Shaping a nanobody against a bacterial lactonase family protein

Our target is a bacterial protein of the lactonase family, possibly just one domain of it. The site is a stretch of beta strands and their connecting loops, where hydrophobic side chains mix with polar and charged ones.

The target sequence: MTISDADARPRAVLGYLPDGTTNLVFADAQGTSRAVVGVEPDGSTHALFSDRAGKIRTLVGVGADGVPSVSVLNENQGGGSPEAP

Our starting binder, a 119-residue nanobody: QVQLQESGGGLVQAGGSLRLSCAASGITSDNYVMAWYRQTPGKQRERIAIIFDEGYTQYVDSVKGRFTISRDDAKNTMYLQMNSLIPEDTAVYYCNLLLLSPFELRQFWGRGTQVTVSS

The two are predicted to dock like this:
Amino acid sequence: MTISDADARPRAVLGYLPDGTTNLVFADAQGTSRAVVGVEPDGSTHALFSDRAGKIRTLVGVGADGVPSVSVLNENQGGGSPEAP
Amino acid sequence: QVQLQESGGGLVQAGGSLRLSCAASGITSDNYVMAWYRQTPGKQRERIAIIFDEGYTQYVDSVKGRFTISRDDAKNTMYLQMNSLIPEDTAVYYCNLLLLSPFELRQFWGRGTQVTVSS
């Protein structure tokens, strides 16, 4: 299922992939995937956010074993080290 | 199709070192995140280290200062340098990759490699 903007550019895609993955992907007007939520074949879940260059900046998930994880890349102006929450 | 192959596991004495490798083939995008997990029998699989394409890393407290994750993007290969090993590090170690393609996020696992640390 695809939601497109007025220029027929895909902006949201809900997909069931051949490997059994289901995810919802939001793209910006440049076609860059910016936000994702999904469920993997093993039952794990992920939410992912990228910046305008497509670089992954936030990754949150729960493994198939139920163990949560959080990774947040803070662009503290050249890679300073404030702790992410 | 993406495939992950771990290598470098084995038997080592406590206090010793090992270096694990995970080679990825079939990669269709350079936009991926790699991680090492480990699992002992009867326990939950644990993500112990993660590395992003910009070299940003995170570790769980139990391995900080002893383990170092790195990646060689020219070879699509991730490494785990494990120093000061203790018997509690005995586990199957799994390579994990999340690949962000246009309109898809996919997870891939290696088959695992056994690390055994004798006291």

Residues are numbered sequentially along each chain, with no antibody numbering scheme. All the structures and effects here are computed, and none comes from experiment. Each round is compared with the best so far, the working design.

We begin in CDR3 with p.Phe103Tyr + p.Glu104Gln. The phenylalanine rests on target Pro10, Val13, Val25 and Ala27, and the glutamate on target Leu17. With these installed, the nanobody is predicted to be a superior binder, so we keep both. Tyrosine gives up target Val25 but holds the other three and a backbone hydrogen bond to target Ser33. Glutamine stays on target Leu17, where a neutral side chain may be more comfortable.

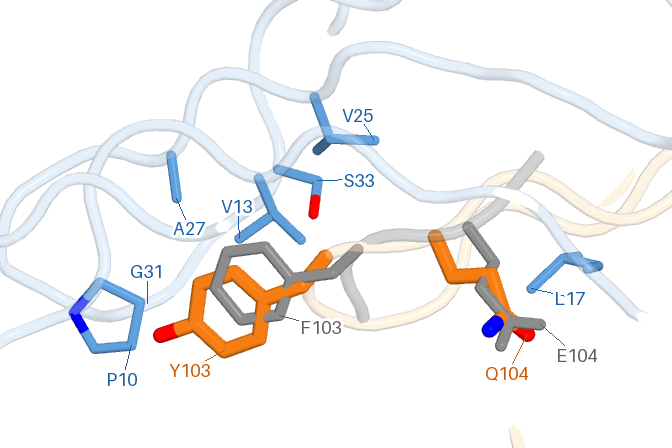
Here p.Phe103Tyr + p.Glu104Gln appears by target Pro10, Val13 and Leu17, with old side chains gray, new ones orange and target residues blue. Dashes in these pictures mark polar contacts in a single prediction; some don't hold up in repeat predictions, and the text doesn't count them.

Next comes p.Leu98Arg + p.Gln107Ile. The leucine touches target His46 and Leu59, and the glutamine lies against target Glu40. Owing to this pair, the modelled complex strengthens, and both go forward. The arginine forms a salt bridge with target Glu40, while the isoleucine packs against that same residue. The charge pairing plausibly helps, though we cannot divide the credit.

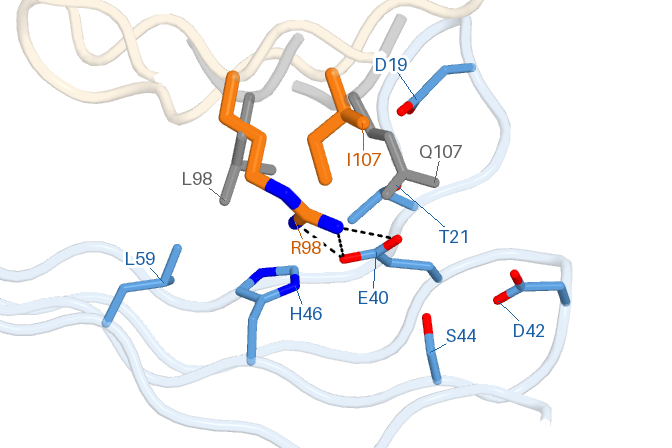
We see p.Leu98Arg + p.Gln107Ile near target Glu40, His46 and Leu59.

Now take p.Glu54Val + p.Ser101Pro + p.Leu105Phe. The CDR2 glutamate touches target Gln77, the serine's backbone bonds to target Ser33, and the leucine sits on target Val36 and Leu48, its backbone bonded to target Asn23. The prediction is a large regression from the working design. Valine only grazes the target and proline keeps the serine's bond. Phenylalanine loses the bond to target Asn23, perhaps because its bulk displaces the loop.

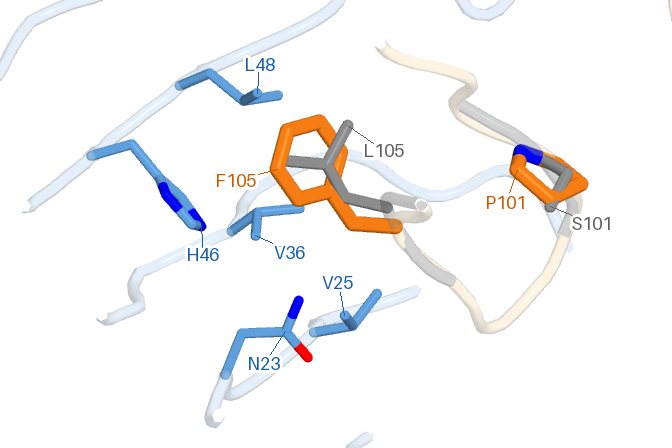
This is p.Ser101Pro + p.Leu105Phe by target Asn23, Val36 and Leu48.

In p.Ile50Ala + p.Tyr56Asn + p.Arg98Trp, we replace an isoleucine brushing target Leu59, a tyrosine on target Leu73 and the salt-bridging arginine. Modeling suggests the binder loses much of its affinity. Alanine has no stable contact, and asparagine stays on target Leu73. Tryptophan covers target His46, Leu48 and Leu59, but that packing may be poor compensation for the salt bridge.

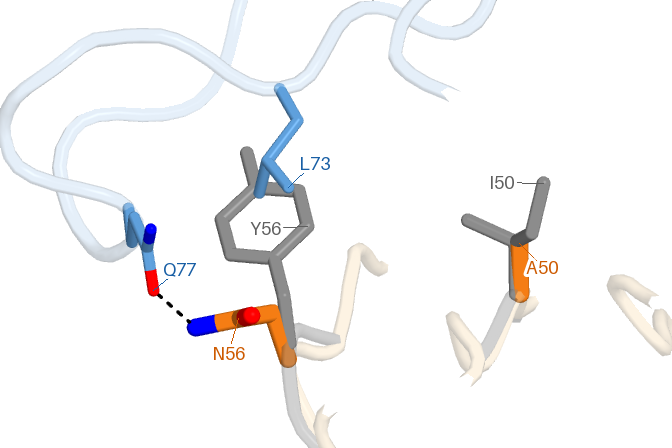
The view shows p.Ile50Ala + p.Tyr56Asn with target Leu73 and Gln77, the old binder laid onto the new pose.

We move to p.Asn31Gln + p.Tyr56Asn + p.Ile107Val. The CDR1 asparagine bonds to the backbone of target Gly54, while the tyrosine and isoleucine touch target Leu73 and Glu40. With these, predicted binding weakens. All three contacts survive, and the new asparagine adds a bond to target Gly78. Binder Val33 and Phe52 lose some packing, but the cause is unclear.

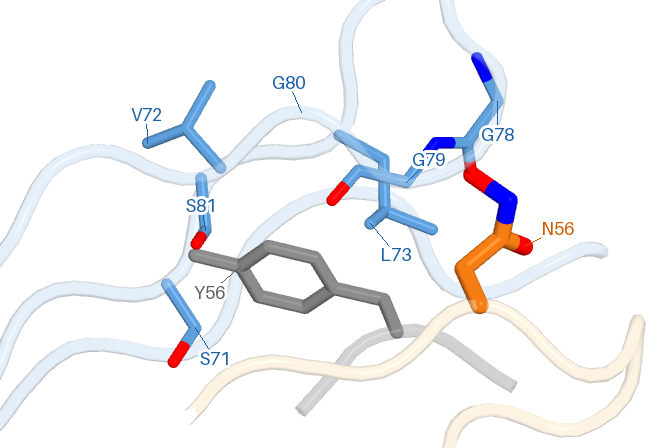
Here is p.Tyr56Asn near target Leu73 and Gly78.

Consider p.Thr57Gly + p.Arg106Phe, at residues that merely skim target Gly80 and Leu17, respectively. With these installed, we expect a superior binder, and this becomes the working design. Neither newcomer has a lasting contact, so the effect is probably indirect. Glycine may let CDR2 settle differently: binder Ile50 and Phe52 gain target Ser71 and Thr58, and framework Arg47 bonds to that serine.

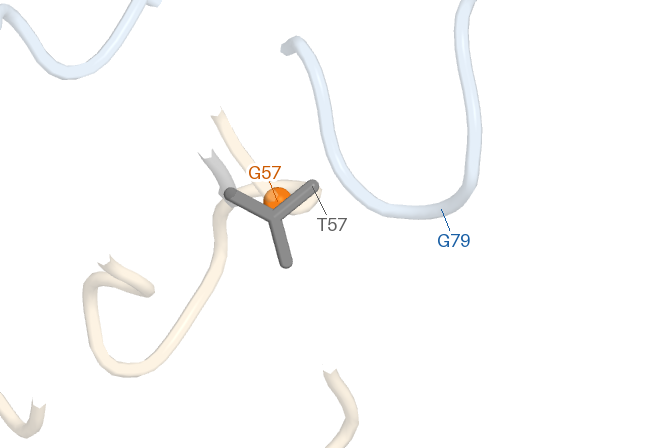
We see p.Thr57Gly beside target Gly79.

Back in CDR3, we try p.Leu100Phe + p.Tyr103Val + p.Leu105Tyr. The first leucine touches target Ser33, Leu48 and Ile56, the tyrosine covers the patch around target Val13, and the second leucine bonds to target Asn23. Owing to these mutations, the modelled complex weakens greatly. Phenylalanine loses target Leu48 while reaching Val36 and Ser50, and valine loses target Gly31. The bond to target Asn23 disappears again, suggesting that rings fit poorly at binder position 105.

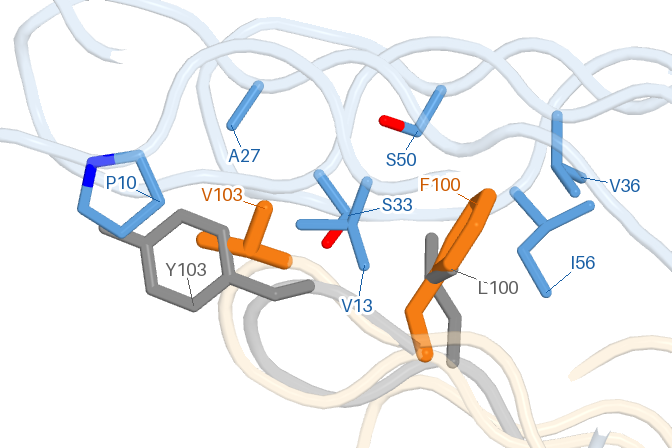
This is p.Leu100Phe + p.Tyr103Val among target Val13, Ser33 and Ile56.

Then comes p.Tyr32Val + p.Leu100Val, replacing a CDR1 tyrosine that grazes target Ile56 and that same leucine on target Ser33, Leu48 and Ile56. The computed result is a regression. The first valine makes no steady contact, and the second seems too short to reach target Leu48. Binder Asn31 also loses its bond to target Gly54.

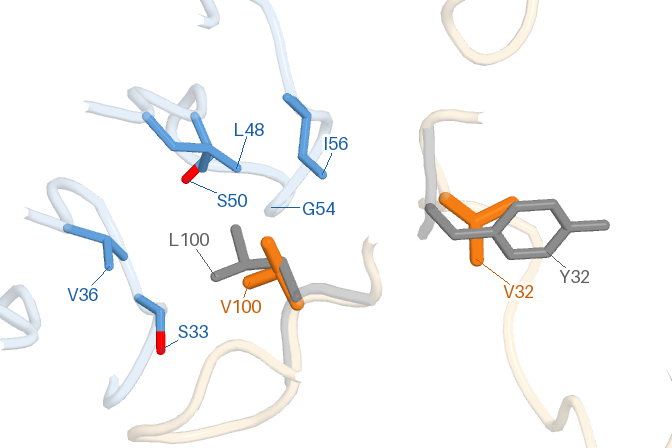
The view shows p.Tyr32Val + p.Leu100Val near target Leu48 and Ile56.

In p.Val33Ile + p.Gly55Thr, the old residues lightly touch target Ile56 and Leu73, respectively. Modeling suggests the binder retains about the same affinity, and we adopt neither. Isoleucine packs against target Ile56 and Leu59, while threonine stays marginal. Binder Glu54 loses a salt bridge to target Lys55, which may offset the extra packing.

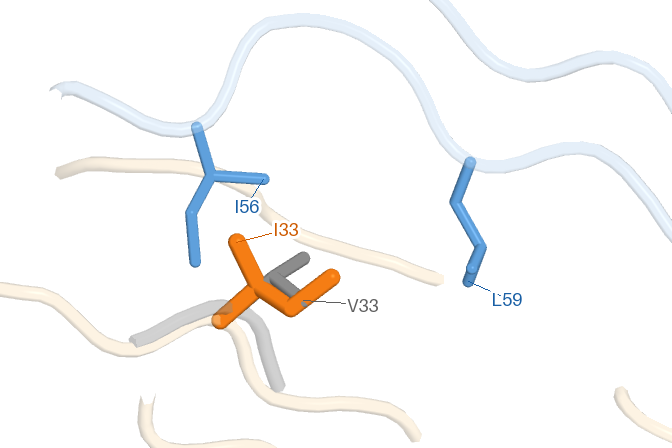
Here is p.Val33Ile with target Ile56 and Leu59.

Next, p.Glu54Trp + p.Arg98Ser changes the residues paired with target Lys55 and Glu40. With these, predicted binding weakens sharply. Tryptophan finds target Arg57, Gly78 and Gly80, but serine hardly reaches the target. Both salt bridges go, as does one from framework Arg45 to target Asp42, so lost charge pairing is a likely cause.

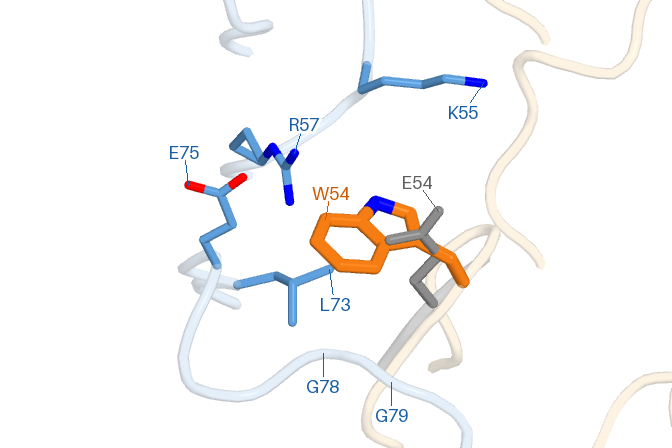
We see p.Glu54Trp near target Lys55, Arg57 and Gly78.

Take p.Ile50Leu + p.Tyr103Pro, where the isoleucine rests on target Ser71 and the tyrosine on target Pro10, Val13, Ala27 and Gly31. With these installed, we expect an inferior binder. Leucine shifts to target Leu59. Proline keeps only target Val13, and the backbone bonds from binder positions 101 and 103 to target Ser33 vanish. Proline's small ring and missing amide hydrogen probably suit this patch poorly.

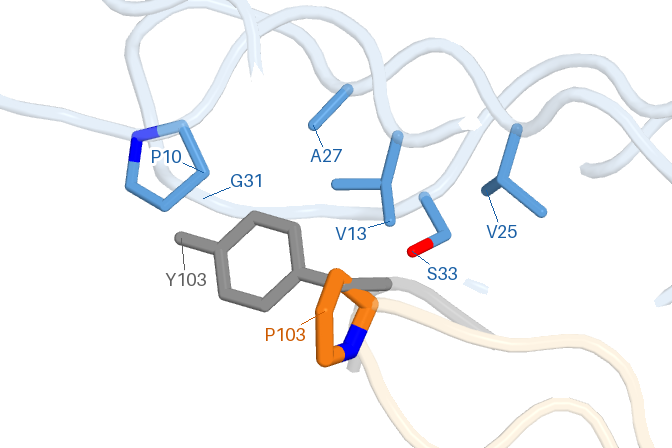
This is p.Tyr103Pro by target Pro10, Val13 and Ser33.

Now we have p.Glu54Tyr + p.Tyr59Trp. The glutamate pairs with target Lys55, and the old tyrosine has no stable partner. Owing to these mutations, the modelled complex weakens. The new tyrosine trades the salt bridge for a hydrogen bond, and tryptophan reaches target Gly80, Ser81 and Pro82. Contact with that probably flexible tail may be worth little.

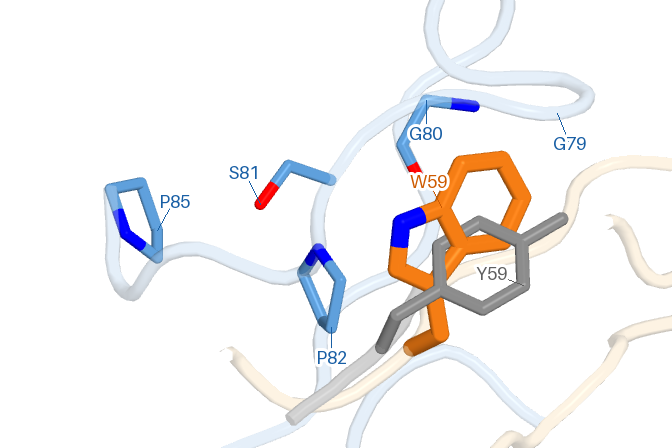
The view shows p.Tyr59Trp against target Gly80, Ser81 and Pro82.

In p.Leu105Met + p.Ile107Val, we replace the leucine on target Val36 and Leu48 and the isoleucine on target Glu40. The prediction is essentially no change, so the working design stands. Both keep those partners. Methionine adds target His46 and preserves the bond to target Asn23, presumably because a flexible hydrophobic chain can adapt to this space.

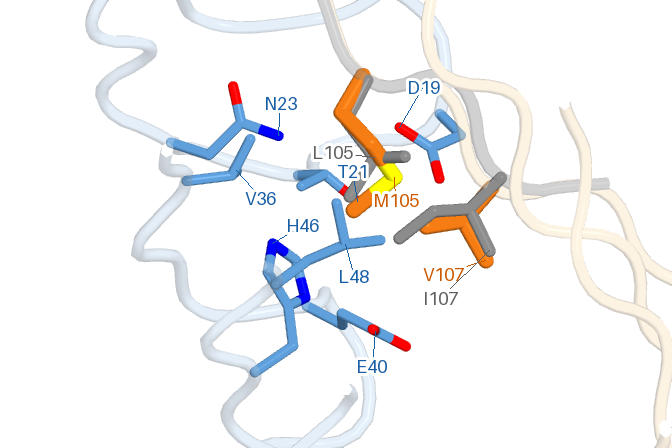
Here is p.Leu105Met + p.Ile107Val near target Asn23, Val36 and Glu40.

We turn to p.Phe52Trp + p.Leu100Asn. The CDR2 phenylalanine spans target Ile56, Thr58 and Ser71 through Leu73, and the leucine touches target Ser33, Leu48 and Ile56. Modeling suggests the binder loses affinity. Tryptophan keeps the ring's partners and adds target Arg57. Asparagine bonds to target Ser33, Ser50 and Gly54 but loses Leu48, so polar bonds may not repay the lost hydrophobic packing.

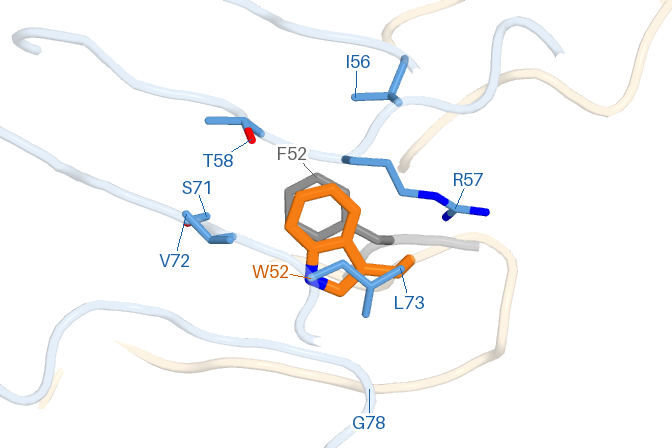
We see p.Phe52Trp among target Ile56, Thr58 and Leu73.

Then there is p.Asn31Phe + p.Leu105Asn, at the residues hydrogen-bonded to target Gly54 and Asn23. With these, predicted binding weakens drastically. No reliable pose emerges, so we cannot describe new contacts. A polar side chain facing target Val36 and Leu48 is one suspect, and the loss of the CDR1 amide is another.

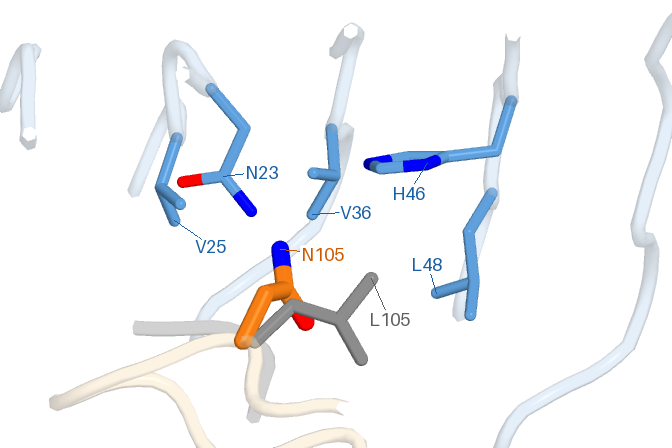
This is p.Leu105Asn by target Asn23, Val36 and Leu48, the variant laid onto the earlier design's pose.

Consider p.Val33Ile + p.Tyr56Asn + p.Phe106Asn. The valine grazes target Ile56, the tyrosine now touches target Gln77, and the phenylalanine has no settled partner. With these installed, the nanobody is predicted to be a superior binder, and we keep all three. Isoleucine again packs on target Ile56 and Leu59, while the asparagines make little or no contact. Since the isoleucine brought no net gain in its earlier pairing, shedding two largely exposed rings may contribute.

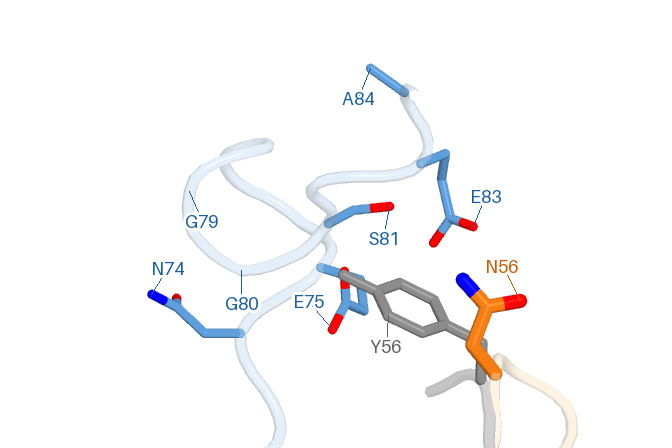
The view shows p.Tyr56Asn near target Asn74, Glu75 and Gly79.

Next is p.Phe52Tyr + p.Asp53Met. The ring lies across target Ile56 through Thr58 and Ser71 through Leu73, and the aspartate pairs with target Lys55. After these mutations, the modelled complex stays about as strong, and we keep neither. Tyrosine shifts toward target Asn74 and Glu75 and bonds to the backbone of target Ile56. Methionine packs on target Lys55 and Glu75. Gains and losses appear to balance.

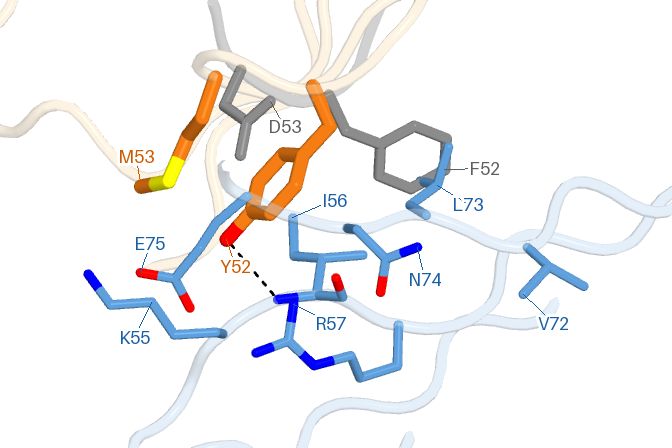
Here is p.Phe52Tyr + p.Asp53Met by target Lys55, Ile56 and Glu75.

Now take p.Phe52Tyr + p.Arg98Asn + p.Tyr103Gly, changing that same ring, the partner of target Glu40 and the tyrosine over target Val13. The prediction is a large regression, with no trustworthy pose. Tyrosine at binder position 52 was tolerated a round ago, so suspicion falls on removing the charge and the CDR3 ring together.

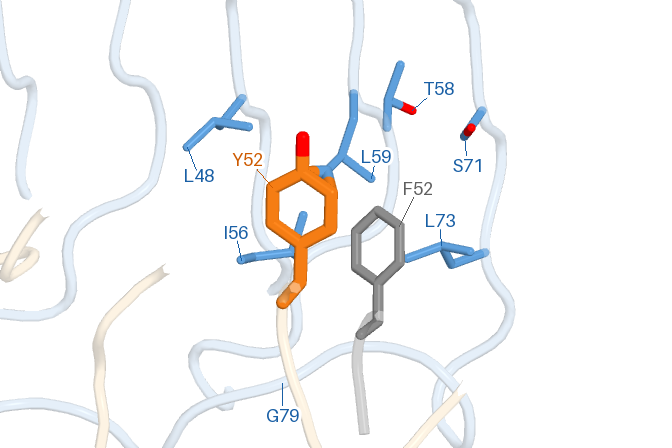
We see p.Phe52Tyr near target Ile56, Ser71 and Leu73.

In p.Arg98His + p.Gln104Thr, the arginine pairs with target Glu40 and the glutamine rests on target Leu17. Modeling suggests the binder loses affinity. Histidine touches target Leu59 but forms no salt bridge, and threonine only brushes its neighbours. Both are probably too short to do the old jobs.

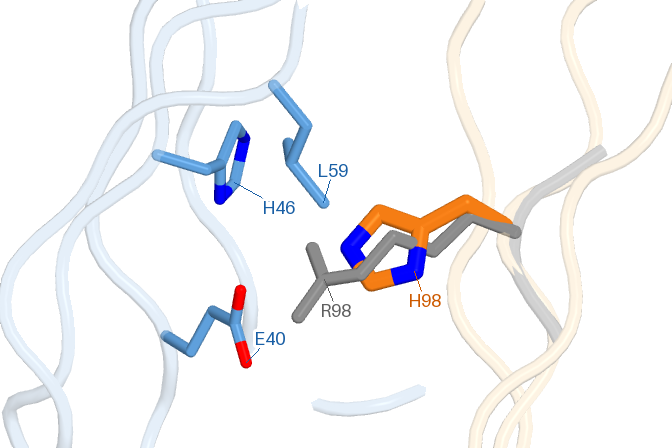
This is p.Arg98His with target Glu40, His46 and Leu59.

The best design overall therefore comes from round sixteen, with a confidently modelled interface and predicted binding far better than at the start. It carries p.Val33Ile + p.Tyr56Asn + p.Thr57Gly + p.Leu98Arg + p.Phe103Tyr + p.Glu104Gln + p.Arg106Asn + p.Gln107Ile.

Its sequence: QVQLQESGGGLVQAGGSLRLSCAASGITSDNYIMAWYRQTPGKQRERIAIIFDEGNGQYVDSVKGRFTISRDDAKNTMYLQMNSLIPEDTAVYYCNLRLLSPYQLNIFWGRGTQVTVSS

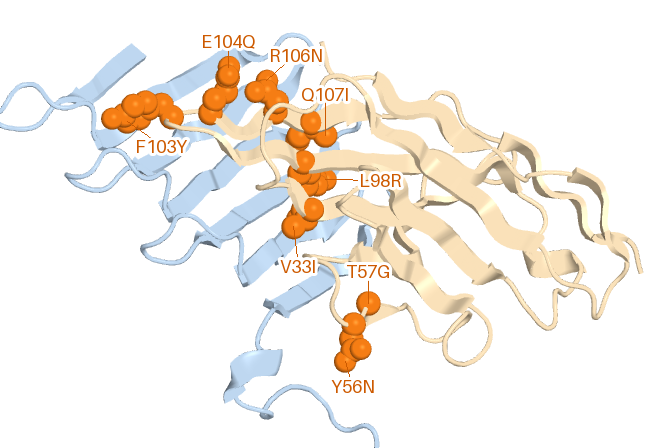
The whole final complex shows the target in pale blue and the binder in pale orange, with side chains that differ from the start as orange spheres.

So what does this target want? Mutations came in groups, so the lessons about single positions are inferences. In CDR3, the predictions favor arginine at 98 for target Glu40, leucine at 100 to reach target Leu48, an aromatic ring at 103 over target Pro10, Val13 and Ala27, and leucine or methionine at 105 against target Val36 and Leu48. Backbone bonds to target Asn23 and Ser33 accompany that fit. Elsewhere on the binder, they favor asparagine at 31 for target Gly54, isoleucine at 33 for target Ile56 and Leu59, and phenylalanine or possibly tyrosine at 52 between target Ile56 and Leu73. Positions 56 and 106 can be small and polar.

The predictions argue against giving up the arginine at 98, shortening 100 or 103, putting a ring or a polar residue at 105, and trading salt bridges for bulky contacts with the target's tail.